Biochemist: The target is a thioredoxin family protein from the Bacteroidota/Chlorobiota group, possibly a single domain of it: MKNVAILGSGCSKCKVLEQRLQDLKAAHALDISVVKVTDLEQIISHGVMMTPGLVIDGQLKSVGTVPKDSQLLEWLKE

The starting nanobody, numbered sequentially along its chain, is: DVQLQASGGGSVQAGGSLRLSCVASQNVSIFSFLGWYRQVPGSQRERVALIEDDITTYAGSVEGRFTISRDNAKNSIYLQMNNLKPEDSAVYYCRAIGGGDYWGQGTQVTVSS

Backbone model:
Amino acid sequence: MKNVAILGSGCSKCKVLEQRLQDLKAAHALDISVVKVTDLEQIISHGVMMTPGLVIDGQLKSVGTVPKDSQLLEWLKE
Amino acid sequence: DVQLQASGGGSVQAGGSLRLSCVASQNVSIFSFLGWYRQVPGSQRERVALIEDDITTYAGSVEGRFTISRDNAKNSIYLQMNNLKPEDSAVYYCRAIGGGDYWGQGTQVTVSS
């Protein structure tokens, strides 16, 4: 099981990223857990100065964007 | 590289209102977080209000009395403070986070009973 964290809570791209991950989880039967990190100081502590931040198994994968589905699947199937 | 200039502080009686302004040297639409903080001498800064995109949150002690907003055309963020109380007296700082973590120099608010 991979642990996926979305850093940010209220931004438009944050909502899109969350929905995209839930959709991919369902469509591909991925064994992932998706949680949101909403505390500002925790977000900054990951080096994220632009939301959303995407962390997979403790590693920061992207900031400030919603990655394409192909990129997300590549990271999630590693 | 980013400059934030806070203004609008002053002295008011309890129950009064003030509107704080913070002007950024760059477009405020580029920041993921915009906020207001306050500090009483000898204490840590406390977060008063925060905007993340179009979501606002407030400290419990000010909820219902303070409103944070932004005006992208004027590169500004605001804090409307209503029904002020003596415990609201502090130096107020604006903060912006986007590619970096930036602070204004502060504006004093003093509420007398």
């Amino acid at each position: 099981m991979k642990n996926v964290a979305i850093l940010g809570s209220g931004c438009s791209k944050c909502k899109v990223l969350e929905q995209r991950l839930q959709d991919l989880k369902a469509a591909h039967a991925l064994d992932i857990s998706v949680v949101k990190v909403t505390d500002l100081e925790q977000i900054i502590s990951h080096g994220v100065m632009m939301t959303p931040g995407l962390v997979i198994d403790g590693q920061l994968k992207s900031v400030g964007t919603v990655p394409k589905d192909s990129q997300l699947l590549e990271w999630l199937k590693e | 590289d980013v400059q934030l200039q806070a203004s609008g502080g002053g002295s008011v009686q309890a129950g009064g209102s003030l509107r704080l302004s913070c002007v950024a040297s760059q477009n405020v639409s580029i920041f993921s977080f915009l906020g207001w903080y306050r500090q009483v001498p000898g204490s840590q800064r406390e977060r008063v209000a925060l905007i993340e995109d179009d979501i606002t949150t407030y400290a419990g002690s000010v909820e219902g009395r303070f409103t944070i907003s932004r005006d992208n055309a004027k590169n500004s963020i605001y804090l409307q403070m209503n029904n002020l109380k003596p415990e609201d007296s502090a130096v107020y700082y604006c903060r912006a986070i986007g590619g970096g973590d930036y602070w204004g120099q502060g504006t004093q608010v003093t509420v007398s009973s």

Structural biologist: All structures and outcomes here come from computational prediction, not measurement, and real binding may differ.

Biochemist: What happens with the binder replacements E52S in CDR2 and R95W in CDR3?

Structural biologist: The variant underperforms in silico, so the starting design remains the parent sequence. There, E52 hydrogen-bonds to the target's loop at S9 and G10, and R95 forms a salt bridge with target E41. Serine is shorter and tryptophan uncharged, so both interactions may suffer, but the variant has no reliable pose to inspect.

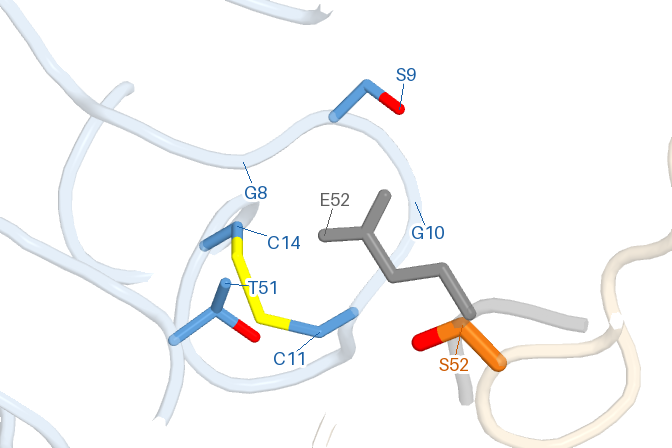
E52S laid onto the parent's pose near target G8 to C11, with the old side chain gray, the new one orange and target residues blue. The close-ups each come from a single predicted structure, whose polar contacts are dashed; the description keeps to bonds found in a majority of the models.

Biochemist: How about F33W in CDR1 with D53G in CDR2?

Structural biologist: Predicted affinity is much higher, and both replacements enter the parent sequence. F33 rests against target L40 and T51; the larger tryptophan also reaches I43 and M49, covering more hydrophobic surface. Glycine gives up D53's hydrogen bonds to target S12, but neighboring binder D54 gains a backbone hydrogen bond with target G10 and a salt bridge with K15. Glycine's flexibility may let the loop settle differently, though I cannot divide the credit between the replacements.

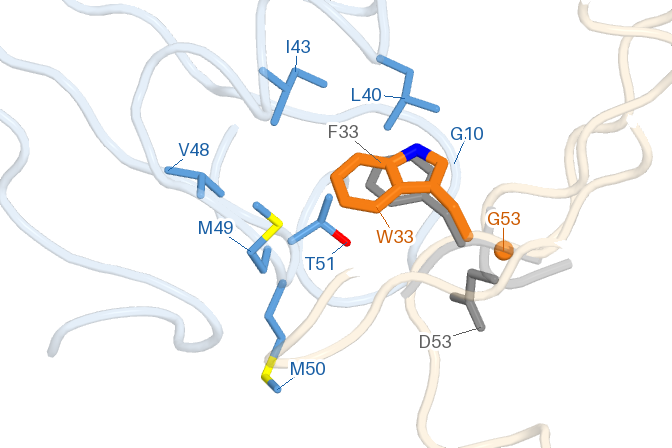
F33W and D53G with target G10, L40, I43, M49 and T51.

Biochemist: What do V28I in CDR1 and I55D in CDR2 do?

Structural biologist: The modelled interface improves, and both are carried forward. Binder position 28 makes no consistent target contact with either residue. I55 simply lies against target S9 and G10, whereas aspartate hydrogen-bonds to S9 and still touches G10. A polar group plausibly suits this loop, although V28I could contribute indirectly. The gain comes despite the loss of binder R95's salt bridge with target E41.

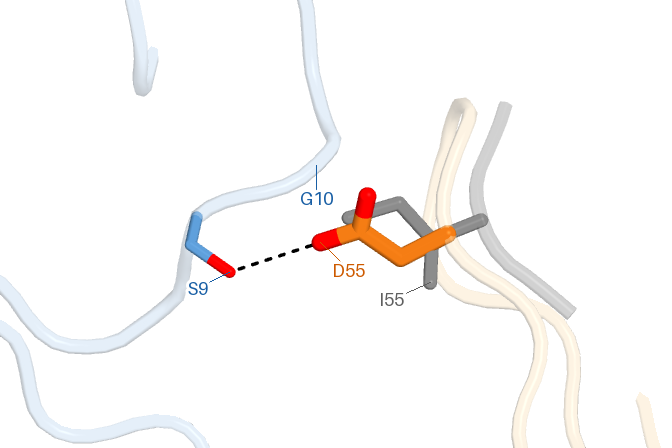
I55D beside target S9 and G10.

Biochemist: And G100K alone, in CDR3?

Structural biologist: It outperforms the parent in silico and joins the parent sequence. Glycine and lysine both only graze target M49, so the contacts do not explain the gain.

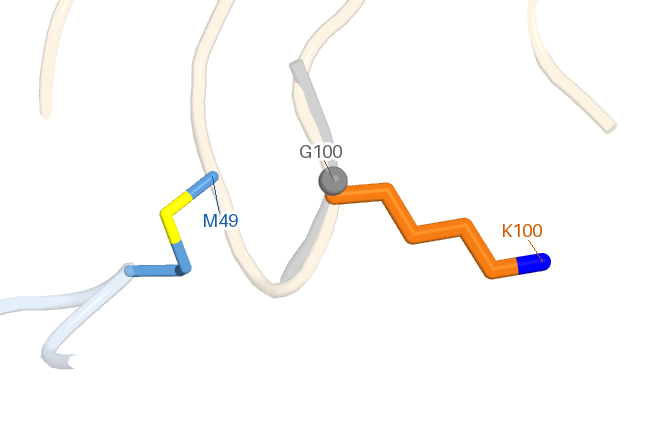
G100K near target M49.

Biochemist: How does E52Q with G53W, both in CDR2, fare?

Structural biologist: The calculation strongly disfavors it, so the parent stays. Glutamine loses E52's hydrogen bonds to the backbone of target S9 and G10, bonding to the backbone of T38 instead. Tryptophan presses against target G10 and C11, which glycine only brushes, and hydrogen-bonds to T51. Binder D55 also loses a hydrogen bond that it makes to the G10 backbone in the parent. The new contacts apparently do not repay the disturbed loop network.

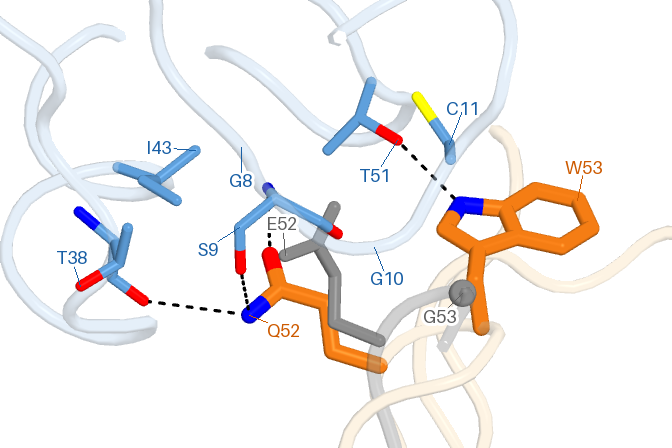
E52Q and G53W with target S9, G10, C11, T38 and T51.

Biochemist: What about lysines in CDR2 and CDR3, with E52K and G98K?

Structural biologist: Predicted affinity is far lower, and neither is kept. The binder adopts a different pose, in which K52 forms a salt bridge with target D69 but lies near the like-charged R20. K98 has no stable contact, whereas G98 skims target M49 and M50. Lysine cannot accept backbone hydrogen bonds as glutamate does, which may be why the binder leaves the S9 and G10 site.

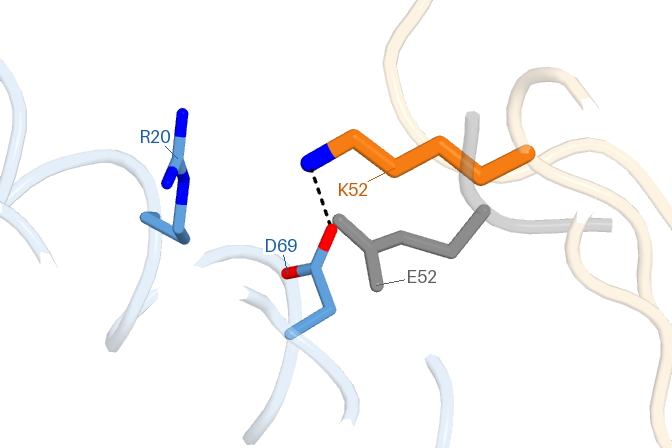
E52K near target R20 and D69, with the old binder laid onto the new pose.

Biochemist: Suppose W33F and G53D restore the starting residues at those positions?

Structural biologist: That variant underperforms badly in silico and is dropped. It has no dependable pose, so its contacts are unknown. I infer that the parent relies on W33's broad hydrophobic contact, the freedom of G53, or both; reversing them together does not separate their roles.

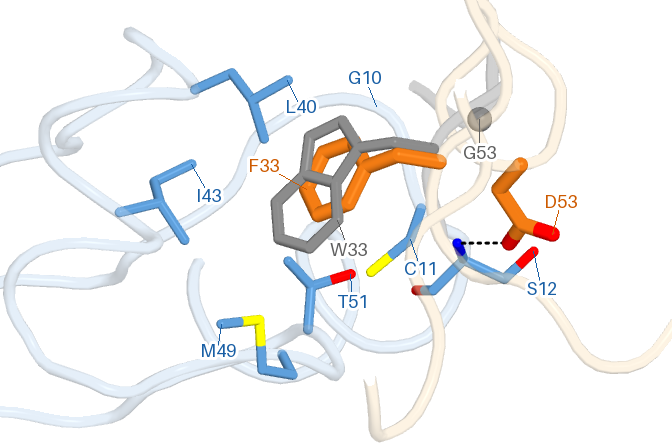
W33F and G53D with target G10, C11, S12, L40, I43, M49 and T51.

Biochemist: What comes of D54Q in CDR2 with D101W in CDR3?

Structural biologist: The modelled interface deteriorates sharply, leaving the parent in place. Q54 keeps the backbone hydrogen bond with target G10, but the salt bridge to K15 becomes a neutral hydrogen bond, and binder D55 loses its bond to G10. W101 adds target I44 to the M49 contact that D101 makes, and binder framework residue R47 gains contacts with target L40 and E41. Those additions do not rescue the variant.

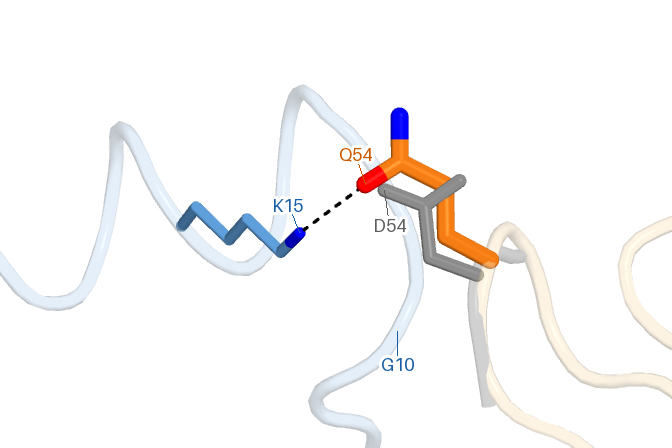
D54Q with target G10 and K15.

Biochemist: And D54H with D101V at the same positions?

Structural biologist: This pair is also heavily disfavored by the calculation and is set aside. V101 still touches target M49. H54 retains the backbone bond with target G10 but has no salt bridge to K15, and binder D55 again loses its G10 bond. Position 54 looks like a shared cause, though position 101 changes both times.

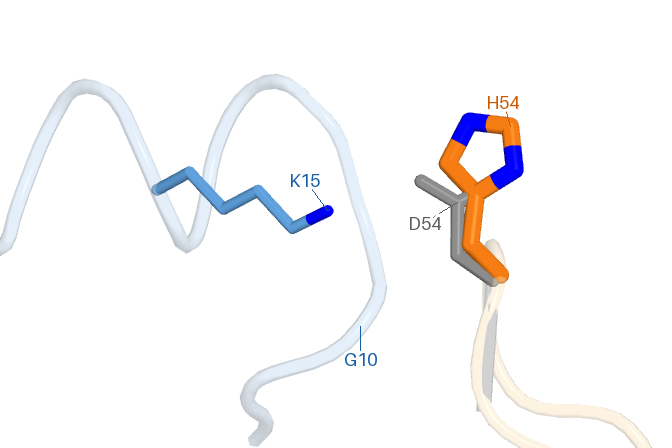
D54H with target G10 and K15.

Biochemist: What does D54L do by itself?

Structural biologist: Predicted affinity is much lower, so aspartate stays. Here position 54 alone is enough to cause a large loss. The backbone bond with target G10 survives, as it needs no particular side chain, but leucine cannot pair with K15, and binder D55's bond to G10 disappears. Aspartate probably both complements the lysine on the target's helix and helps position its own neighbor.

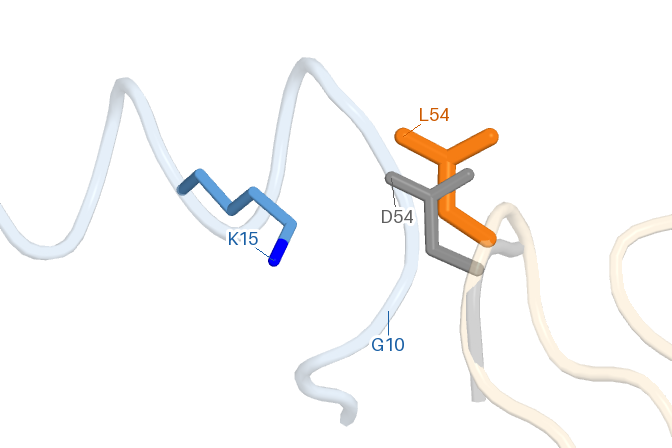
D54L with target G10 and K15.

Biochemist: How do L50I in CDR2 and G99P in CDR3 compare with the parent?

Structural biologist: The modelled interface deteriorates, and neither is retained. Binder L50 sits against target L40, which the differently branched isoleucine scarcely reaches. P99 touches target M50, but G99's backbone hydrogen bond with M49 is gone. Proline has no amide hydrogen and restricts the backbone, which could explain that loss. Either replacement may account for the result.

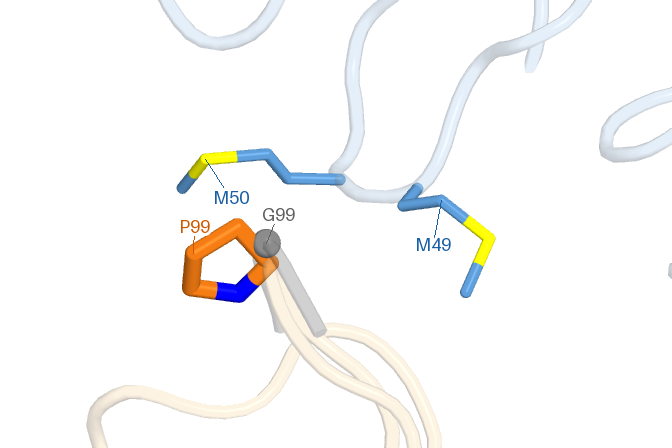
G99P with target M49 and M50.

Biochemist: What is the result of I97N with G98M, both in CDR3?

Structural biologist: The variant falls far below the parent in silico and is discarded, with no trustworthy pose. In the parent, I97 nestles against target L40 and M49, while G98 lies lightly beside M49 and M50. Asparagine would put a polar amide on a hydrophobic patch, and methionine might crowd the loop, but both explanations are inferences.

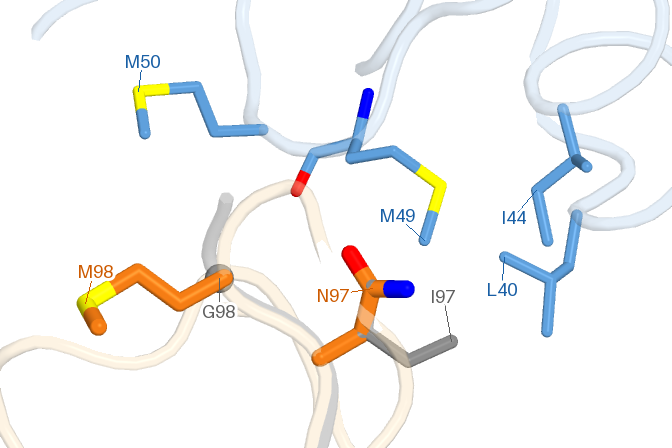
I97N and G98M laid onto the parent's pose near target L40, I44, M49 and M50.

Biochemist: What if W33L in CDR1 accompanies D54Q?

Structural biologist: Predicted affinity drops steeply, and the parent is unchanged. No pose is convincing enough to read. Leucine is hydrophobic but probably too small to span target L40, I43, M49, M50 and T51 as W33 does. Glutamine also removes the charge that pairs with target K15, so W33L cannot be blamed alone.

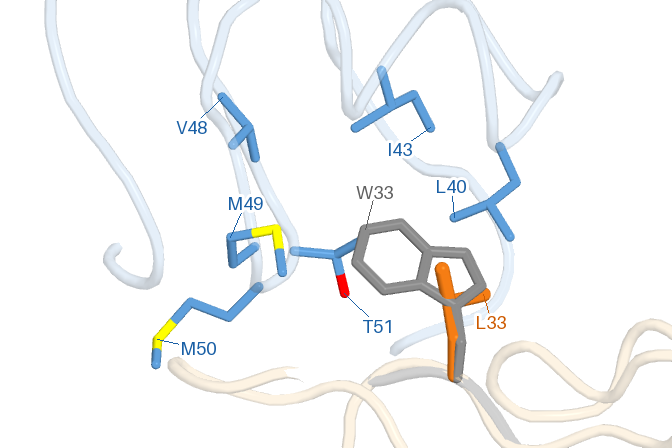
W33L laid onto the parent's pose near target L40, I43, M49, M50 and T51.

Biochemist: How does CDR2 respond to G53N with D54S?

Structural biologist: The modelled interface deteriorates greatly, so both are rejected. N53 makes closer contact with target C11 than glycine does, but S54 has no lasting target contact, losing both the G10 backbone bond and the K15 salt bridge. Binder S32 also loses contacts with target T51. This fits the idea that G53 and D54 work together to seat the loop.

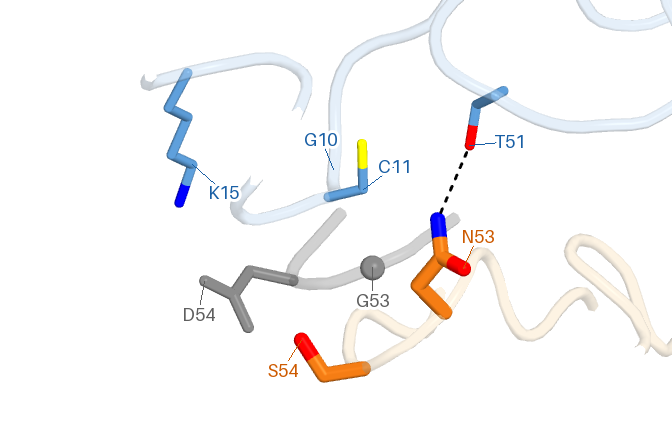
G53N and D54S with target G10, C11, K15 and T51.

Biochemist: And G53E in CDR2 with R95L in CDR3?

Structural biologist: The calculation disfavors this variant by a wide margin, and it is not adopted. Its pose is too uncertain to interpret. In the parent, G53 only brushes target G10 and C11, and R95 only grazes L40, E41 and I44. Light contact need not mean a position is free to change: glycine may permit a loop shape that glutamate resists, though R95L could also matter.

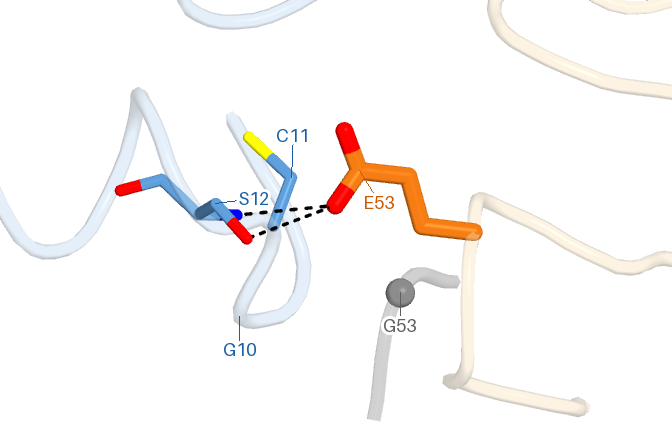
G53E near target G10, C11 and S12.

Biochemist: What happens with D55L in CDR2 and R95K in CDR3?

Structural biologist: Predicted affinity is far lower, and the parent stands. Again there is no credible pose. Leucine's side chain cannot reproduce D55's hydrogen bonds to target S9 and G10, while lysine preserves the charge at a lightly engaged position. I suspect D55L more, in keeping with the gain that accompanies I55D, but neither is tested alone.

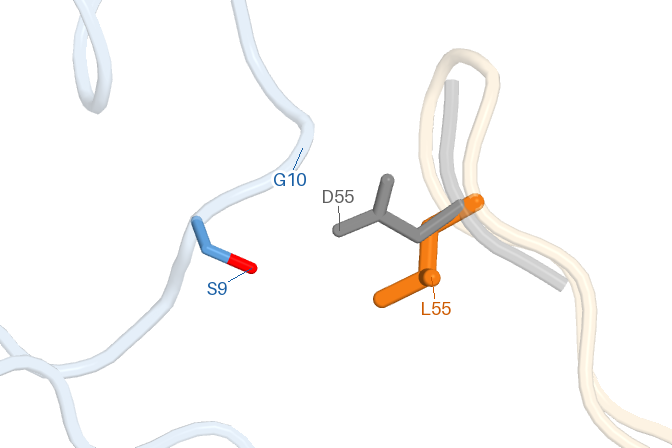
D55L laid onto the parent's pose beside target S9 and G10.

Biochemist: What about E52Q in CDR2 with D101I in CDR3?

Structural biologist: It underperforms markedly in silico and is not kept. The pose shifts: Q52 hydrogen-bonds to target T51 instead of S9 and G10, and binder S32 loses its own bonds to T51. I101 lies against target E41, whereas D101 touches M49. Both glutamine variants abandon E52's loop contacts, suggesting that the carboxylate matters, though each carries another replacement.

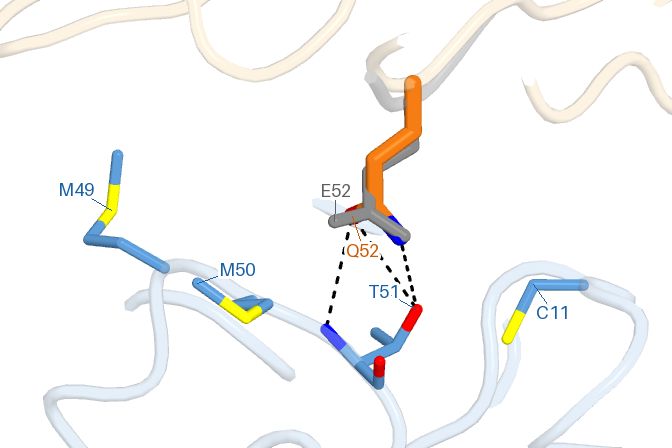
E52Q with target C11, M49, M50 and T51, with the old binder laid onto the new pose.

Biochemist: Which design is best overall?

Structural biologist: The parent carrying V28I, F33W, D53G, I55D and G100K is strongly favored over the start by the calculation, with moderate confidence in its interface. Its sequence is: DVQLQASGGGSVQAGGSLRLSCVASQNISIFSWLGWYRQVPGSQRERVALIEGDDTTYAGSVEGRFTISRDNAKNSIYLQMNNLKPEDSAVYYCRAIGGKDYWGQGTQVTVSS

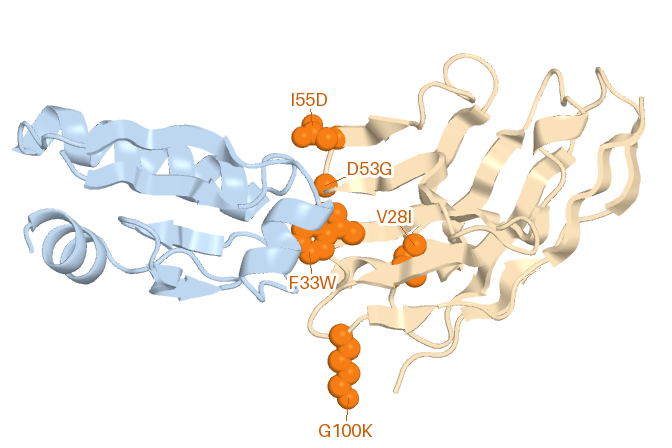
The final complex, with the target pale blue, the binder pale orange and side chains that differ from the start as orange spheres.

Biochemist: So what does this target want from a binder?

Structural biologist: The predictions favor acidic side chains in CDR2: E52 and D55 to hydrogen-bond with target S9 and G10, and D54 to pair with target K15, with a flexible glycine at binder position 53. Against the target's hydrophobic patch around L40, I43, M49 and M50, they favor a large aromatic at binder position 33, supported by the binder's nonpolar L50 and I97. Binder S32 and the G99 backbone add hydrogen bonds to target T51 and M49, respectively, and framework R47 pairs with target D39. Lysine is favored over glycine at binder position 100, for no evident reason.

The calculations argue most directly against losing D54. With less certainty, because the replacements come in pairs, they also disfavor removing the other CDR2 acids, enlarging G53 or G98, shrinking W33, making I97 polar or putting proline at position 99. Extra contacts elsewhere do not make up for disrupting the CDR2 network in these models.